# Side-chain replacements in a nanobody against a Lactobacillaceae mRNA interferase

The nanobody covered three neighbouring features of its target, an mRNA interferase from Lactobacillaceae: a loop bearing hydrophobic side chains, an exposed strand rich in charged residues, and the end of the C-terminal helix.

Target sequence: MQLHQGDIITVNFKDTEGHEQRGQRPALVVSDDHYNRFTRTVKVVAITSHGTDFPLHVVLPAGLQTFGQVLTEQERSIDPQAREVEFIERCPQEVLDKVLDLVTASY

Starting nanobody: QVQLAESGGGLVQAGGSLRLSCAASGRTSSLKFMGWFRQAPGKERDFVAGILIRGGLTYYADSVKGRFTITRDNYKNTLYLQMDSLKPEDTAVYYCKGIYWDYELGRSADVWGQGTLVTVSS

This is the structural model for those sequences.
């Protein structure tokens, strides 16, 4: 599966805590297509339905299959070949632009 | 690793002022964001003010705009929160938060200070 910047995907996030923290969770691909092909990894930011009011969070608009907030401060590198990944939908460009502005402002 | 230590909390009368400090130590070059959150008893931890380390962009919760000022001393890696015109509803434990890139884990990570109590009497 070739992933592109702006893809909303599900990713199985495994961590060192118990199984309650595991499962397929939505995330937005923020790394560009050249980086993704060259490195064979993607950088994603998490999406949660339990977000709080915080200036680095971007609320997803109504009408998407995915609900919640994009957590631009919670960036992670993943290997999509080593994880269970499924494509959901394309992020609207206006939303992606806001997310990218916040992600890049951190660097 | 990044560590955060808050100071400056205390008891103050309404209309008064306090200045909170948050000293960052350790691998501070990986910091992306520093900010203040507060938690009143029985409530969730709410955002107060924050700053992006690169570029210096600042953000404030609506409830504190015009009364609180966030600044950072880049040389000392210390975050300040000047709190003026304090109200009883500002009473809370104030926490400093840092967001940094964890090179070992390849992800963003949070770090919190221990908190400092601010009590505003009416």
């Amino acid at each position: 599966m070739q992933l592109h910047q702006g893809d909303i995907i599900t990713v199985n996030f495994k961590d060192t805590e118990g199984h309650e923290q595991r499962g397929q969770r939505p995330a937005l691909v923020v790394s560009d297509d050249h980086y993704n092909r060259f490195t064979r990894t993607v950088k994603v930011v998490a999406i949660t339905s339990h977000g709080t009011d915080f200036p680095l969070h971007v609320v997803l608009p109504a009408g998407l299959q995915t609900f919640g907030q994009v957590l631009t401060e919670q960036e992670r590198s993943i290997d999509p070949q080593a994880r269970e990944v499924e494509f959901i939908e394309r992020c609207p460009q206006e939303v992606l632009d806001k997310v990218l502005d916040l992600v890049t402002a951190s660097y | 690793q990044v560590q955060l230590a808050e100071s400056g909390g205390g008891l103050v009368q309404a209309g008064g002022s306090l200045r909170l400090s948050c000293a960052a130590s350790g691998r501070t070059s990986s910091l992306k964001f520093m900010g203040w959150f507060r938690q009143a008893p029985g409530k969730e931890r709410d955002f107060v003010a924050g700053i992006l380390i690169r570029g210096g962009l600042t953000y404030y919760a609506d409830s504190v705009k015009g009364r609180f000022t966030i600044t950072r001393d880049n040389y000392k890696n210390t975050l300040y929160l000047q709190m003026d015109s304090l109200k009883p509803e500002d009473t809370a434990v104030y926490y400093c938060k840092g967001i940094y890139w964890d090179y070992e884990l390849g992800r963003s990570a949070d770090v919190w200070g221990q908190g400092t109590l601010v009590t505003v009497s009416s």

All structures and effects on binding were computed with a model, not measured. Numbering runs sequentially along each chain, without an antibody scheme. Each trial modified the template, meaning the best design up to that point.

## Trial 1: I99M

Ile99 in CDR3 rested against target Phe54 and Glu73. With methionine there, predicted affinity fell sharply. The complex could not be modelled reliably, perhaps because a flexible chain supported this spot less well than branched isoleucine.

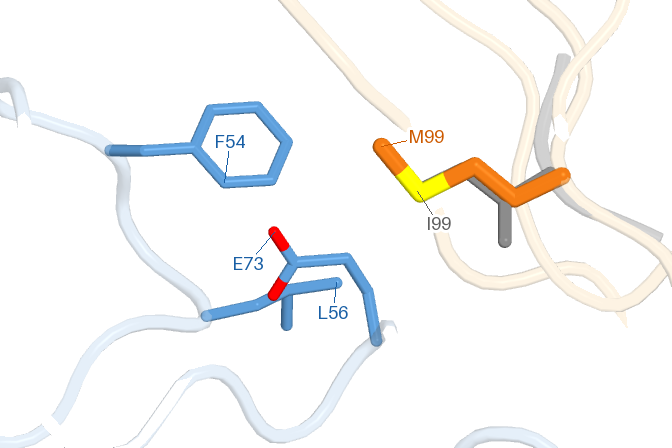
I99M beside target Phe54, Leu56 and Glu73, with the old side chain gray, the new one orange and target residues blue. Here and below, any dashes link polar atoms that lie close in one sampled model; the text goes by what most predictions agree on, which may be fewer bonds.

## Trial 2: L52V

Leu52 in CDR2 touched target Leu56 and Ala105. Valine came out behind in the prediction, with an uncertain placement. It may have been too short to bridge loop and helix.

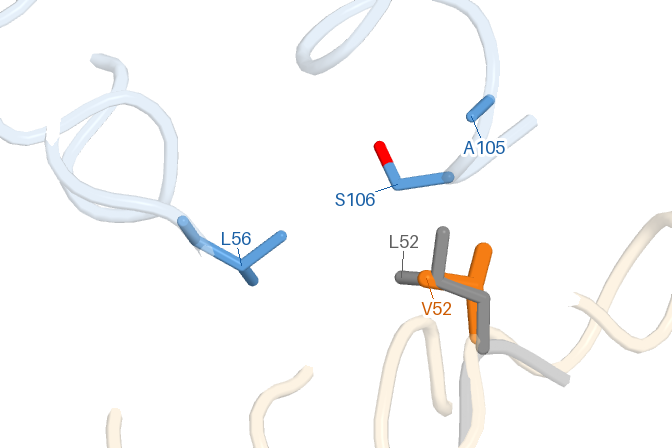
L52V near target Leu56, Ala105 and Ser106.

## Trial 3: I99V/S108D

Binder Ile99 contacted target Phe54 and Glu73, while Ser108 in CDR3 touched target Gln74 and hydrogen-bonded to the backbone of Glu73 and Glu75. Predicted binding was weaker, and no dependable structure emerged. Aspartate may have repelled the glutamates, or valine may have loosened the packing.

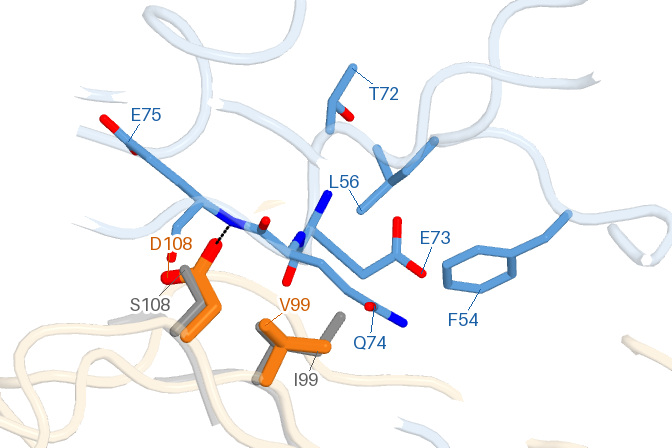
I99V/S108D with target Phe54, Leu56 and Thr72 through Glu75.

## Trial 4: Y103D

Tyr103 in CDR3 had no lasting contact with the target. The predicted effect of aspartate was positive, and Y103D entered the template. Aspartate also stayed clear of the target, so contacts did not explain the gain.

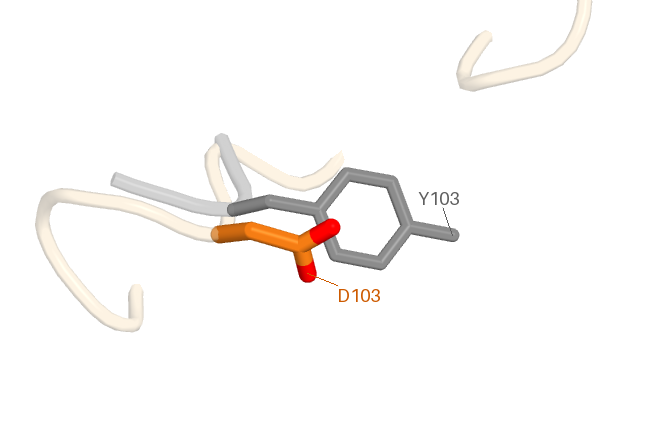
Y103D, with no target residue close enough to draw.

## Trial 5: K32R

Lys32 in CDR1 lay against target Ser106 and Tyr107. Arginine was predicted to boost binding and was kept. It preserved those contacts and formed a salt bridge with target Glu75, which probably outweighed its proximity to the target's positive Lys43. Elsewhere, binder Leu52 reached target Ser106, and binder Arg107 paired with target Glu17.

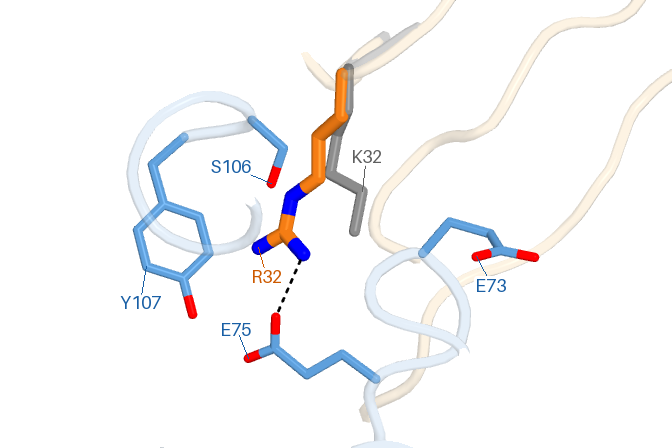
K32R among target Glu73, Glu75, Ser106 and Tyr107.

## Trial 6: L57R/R107M

Leu57 in CDR2 only grazed target Ala105. Arg107 in CDR3 formed salt bridges with target Asp15 and Glu17 but pressed against target Arg76. Predicted affinity rose, and both replacements were carried forward.

The new Arg57 leaned on target Ala105 and made a salt bridge with Asp101. Binder Met107 gave up arginine's salt bridges but still touched target Arg76, now without charge repulsion. Either change could have produced the gain.

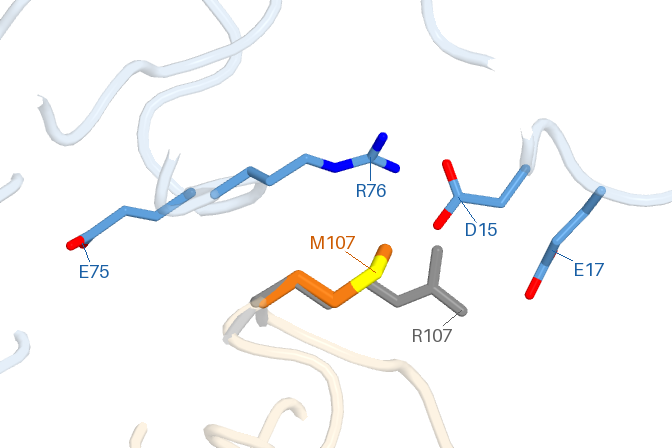
R107M near target Asp15, Glu17, Glu75 and Arg76.

## Trial 7: R54K

Arg54 in CDR2 lay along target Tyr107 and hydrogen-bonded to its backbone. Predicted binding was essentially unchanged with lysine, so the template stood. The packing survived without the hydrogen bond, suggesting that the bond contributed little.

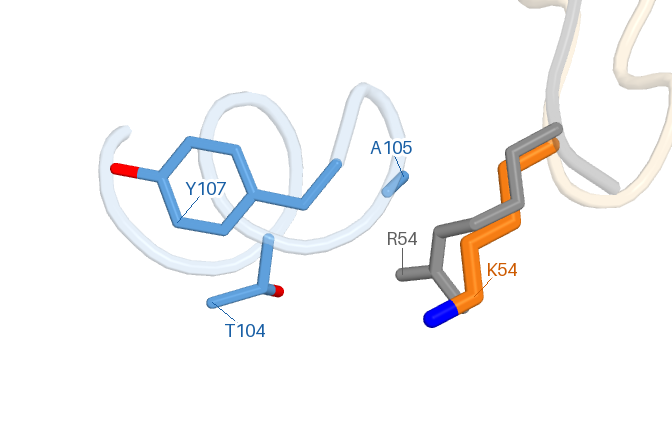
R54K beside target Thr104, Ala105 and Tyr107.

## Trial 8: L52I

Binder Leu52 now touched target Leu56, Ala105 and Ser106. Its isomer, isoleucine, was predicted to diminish binding. The Ser106 contact disappeared, so branching nearer the backbone probably fitted this space less well.

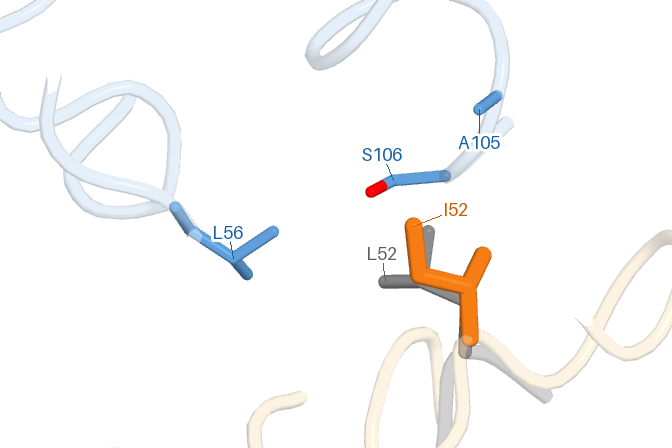
L52I with target Leu56, Ala105 and Ser106.

## Trial 9: R32N

Binder Arg32 paired with target Glu75 and rested on Ser106 and Tyr107. Asparagine came out far behind in the prediction. It retained only Ser106, and binder Leu52 lost its own contact there, although binder Trp101 gained one with target Arg76. Lost charge and reach were the likely causes.

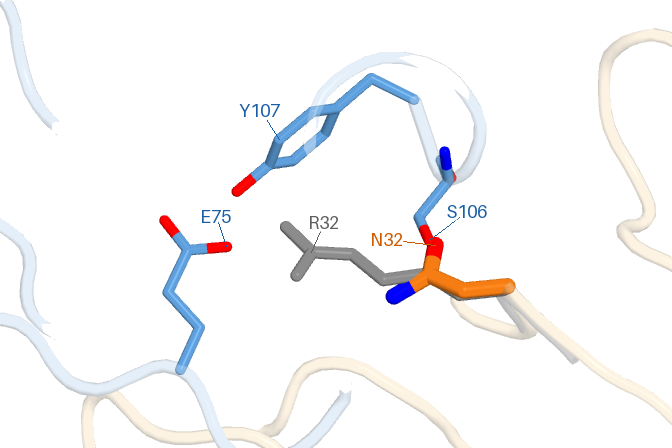
R32N near target Glu75, Ser106 and Tyr107.

## Trial 10: R32D/L52E/S108P

In the template, Arg32 paired with target Glu75, Leu52 sat between the target's loop and helix, and Ser108 bonded to its strand. Predicted affinity dropped steeply, and the binder's position became uncertain. Each replacement was a plausible cause: aspartate would face a like charge, glutamate would meet a hydrophobic patch, and proline cannot donate a backbone hydrogen bond.

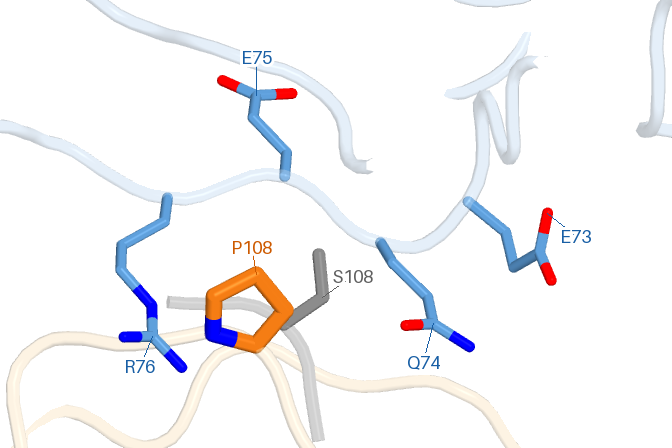
S108P laid onto the earlier design's pose, beside target Glu73 through Arg76.

## Trial 11: L52T/I99V/S108F

Binder Leu52 touched target Leu56 and the helix end, while binder Ile99 and Ser108 met the strand around target Glu73. The predicted effect was strongly negative, with no trustworthy arrangement of the chains. Threonine and valine may have left gaps, and phenylalanine may have crowded the strand.

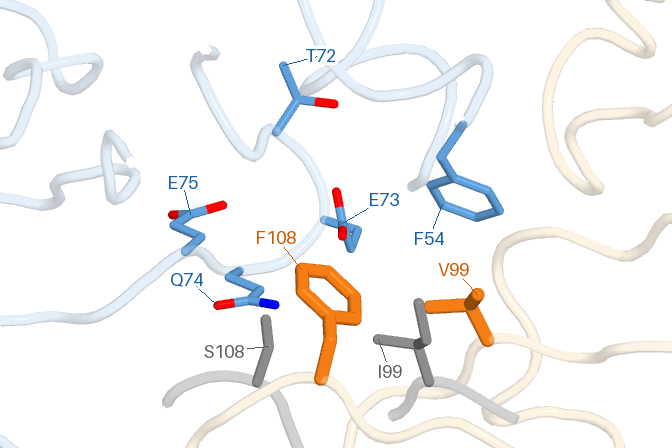
I99V/S108F with target Phe54 and Thr72 through Glu75.

## Trial 12: R32L

Leucine replaced binder Arg32, the partner of target Glu75, Ser106 and Tyr107. Predicted binding was much weaker, and the new contacts could not be assigned. As with asparagine, a shorter, neutral side chain presumably could not make up for the salt bridge.

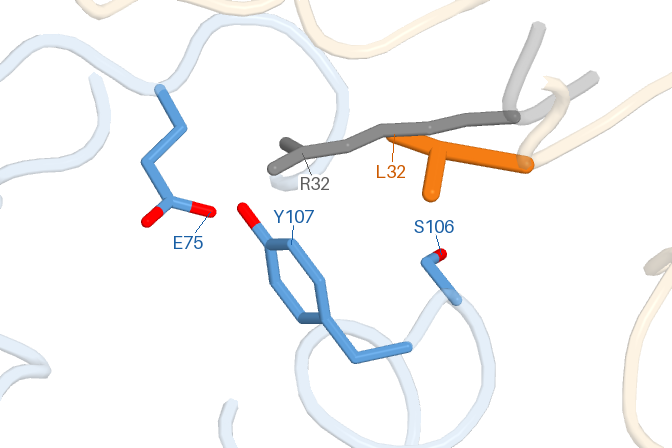
R32L beside target Glu75, Ser106 and Tyr107.

## Trial 13: F33Y

Phe33 in CDR1 nestled against target Phe54 and Leu56. Predicted affinity fell with tyrosine. The same contacts remained and offered no clear explanation, though a hydroxyl may be costly to bury among hydrophobic groups.

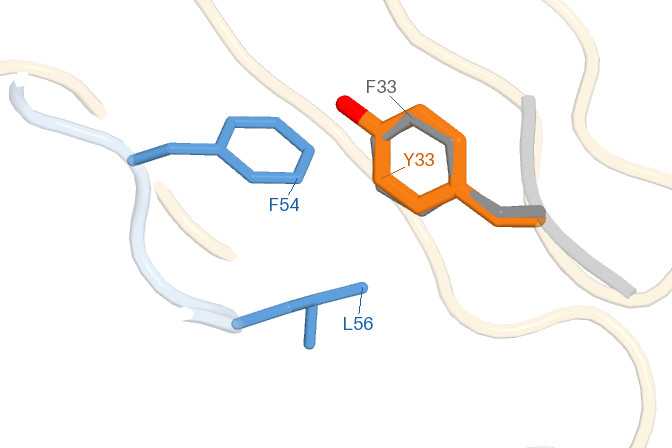
F33Y with target Phe54 and Leu56.

## Trial 14: F33W

Binder Phe33, still against target Phe54 and Leu56, was next exchanged for tryptophan. This was predicted to diminish binding greatly. The partners were again unchanged, so any strain from the larger ring remained an inference.

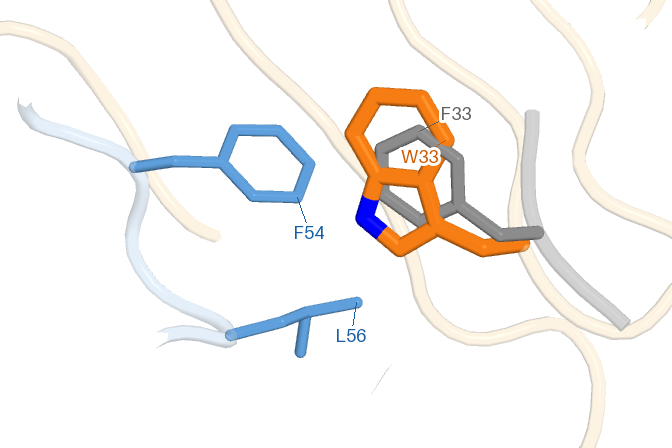
F33W with target Phe54 and Leu56.

## Trial 15: R54K/G55S/S108T

On the binder, Arg54 bonded to target Tyr107, Gly55 had no stable partner, and Ser108 held the target strand from Glu73 to Glu75. The combination came out ahead in the prediction and became the template.

Lys54 again kept only the packing. Ser55 touched target Ala105 and hydrogen-bonded to its backbone, while Thr108 preserved the strand hydrogen bonds and packed against target Glu75 instead of Gln74. Since R54K alone had been neutral, the gain probably came from one or both of the other replacements.

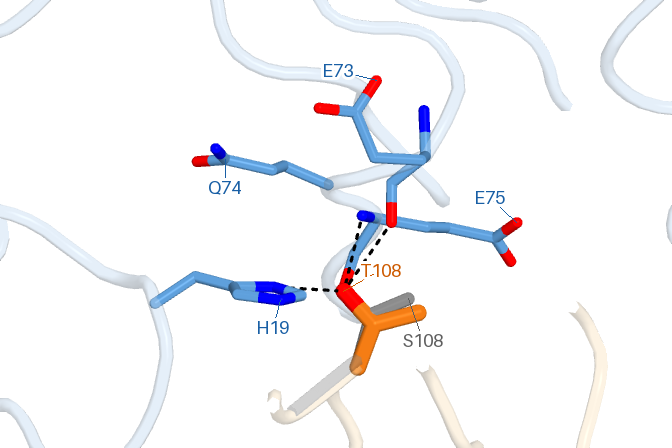
S108T near target His19, Glu73, Gln74 and Glu75.

## Trial 16: R32F/Y59W/D110N

Binder Arg32 paired with target Glu75, Tyr59 in CDR2 covered target Pro55 and Leu56, and Asp110 in CDR3 made no persistent contact. Predicted binding weakened greatly.

Phe32 touched only target Ser106, Trp59 kept tyrosine's partners, and Asn110 found none. Binder Leu52 lost target Ser106 and binder Ser55 lost target Ala105, although binder Ile99 and Thr108 gained packing against target Phe54 and Glu73, respectively. The missing salt bridge was a likely contributor, but its effect was not isolated.

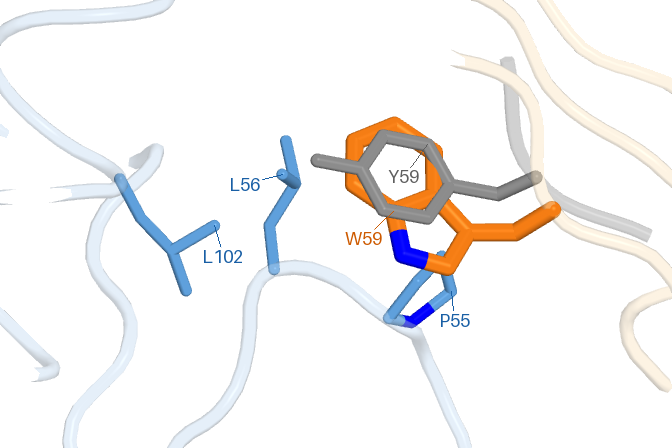
Y59W beside target Pro55, Leu56 and Leu102.

## Trial 17: S30T/I53V/E104D

Binder Ser30, Ile53 and Glu104 all lacked consistent target contacts. Predicted affinity stayed about level, and the replacements were not kept. The new residues were chemically similar and equally uninvolved, which probably explained the result.

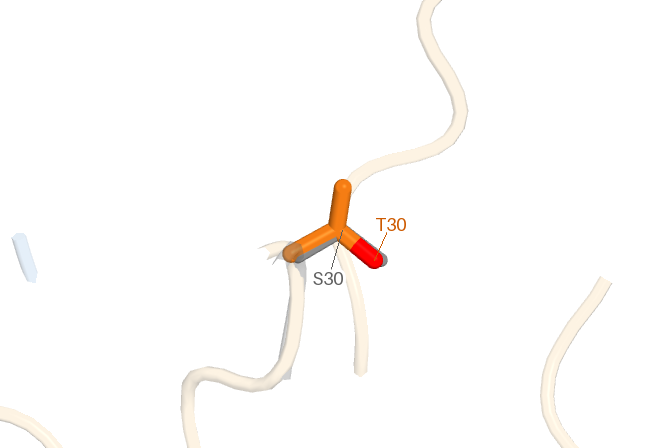
S30T, with no target residue close enough to draw.

## Trial 18: F33L/T108R

Binder Phe33 rested on target Phe54 and Leu56, and binder Thr108 bonded to the backbone of target Glu73 and Glu75. The predicted effect was large and negative, and the model settled on no convincing complex. Leucine may have sacrificed aromatic packing, or arginine may have been too bulky despite the nearby acids.

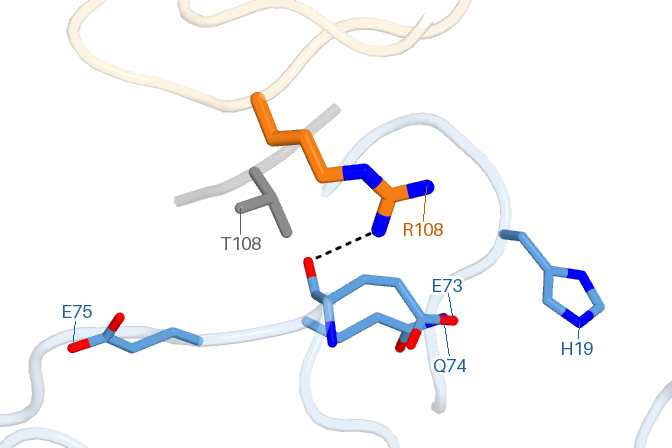
T108R near target His19, Glu73, Gln74 and Glu75.

## The design with K32R/R54K/G55S/L57R/Y103D/R107M/S108T

The template from trial 15 was the best design overall, with a confidently modelled interface and far stronger predicted binding than the start.

Final nanobody: QVQLAESGGGLVQAGGSLRLSCAASGRTSSLRFMGWFRQAPGKERDFVAGILIKSGRTYYADSVKGRFTITRDNYKNTLYLQMDSLKPEDTAVYYCKGIYWDDELGMTADVWGQGTLVTVSS

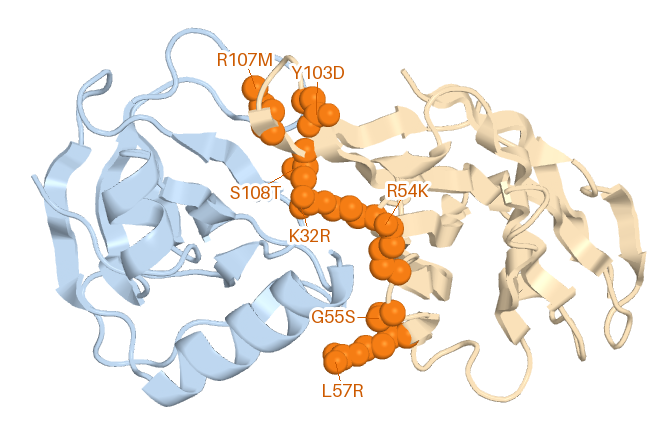
The final complex, with the target pale blue, the binder pale orange and side chains that differ from the start as orange spheres.

## What the predictions favored

At the target's hydrophobic loop, the predictions favored a precise fit: phenylalanine at binder position 33 and leucine at 52, where even close relatives fell behind. Binder Tyr59 and framework Phe37 and Phe47 completed this cover, though none was tested alone.

Along the target strand, binder Gly106 and position 108 paired backbone to backbone with target Ser77 and Glu75. Small, hydroxyl-bearing serine or threonine suited 108, and isoleucine suited nearby 99. Charged, bulky or proline replacements at 108 appeared only in combinations, all predicted to bind more weakly.

Around the helix end, the clearest preference was arginine at binder position 32, reaching across to target Glu75. Binder Ser55 and Arg57 engaged the helix within favorable combinations, and neutral Met107 lay beside target Arg76 in one of them. Binder Asp103 helped without an evident contact. Above all, the predictions argued against removing the positive charge at 32, enlarging the ring at 33, reshaping 52 or placing methionine at 99.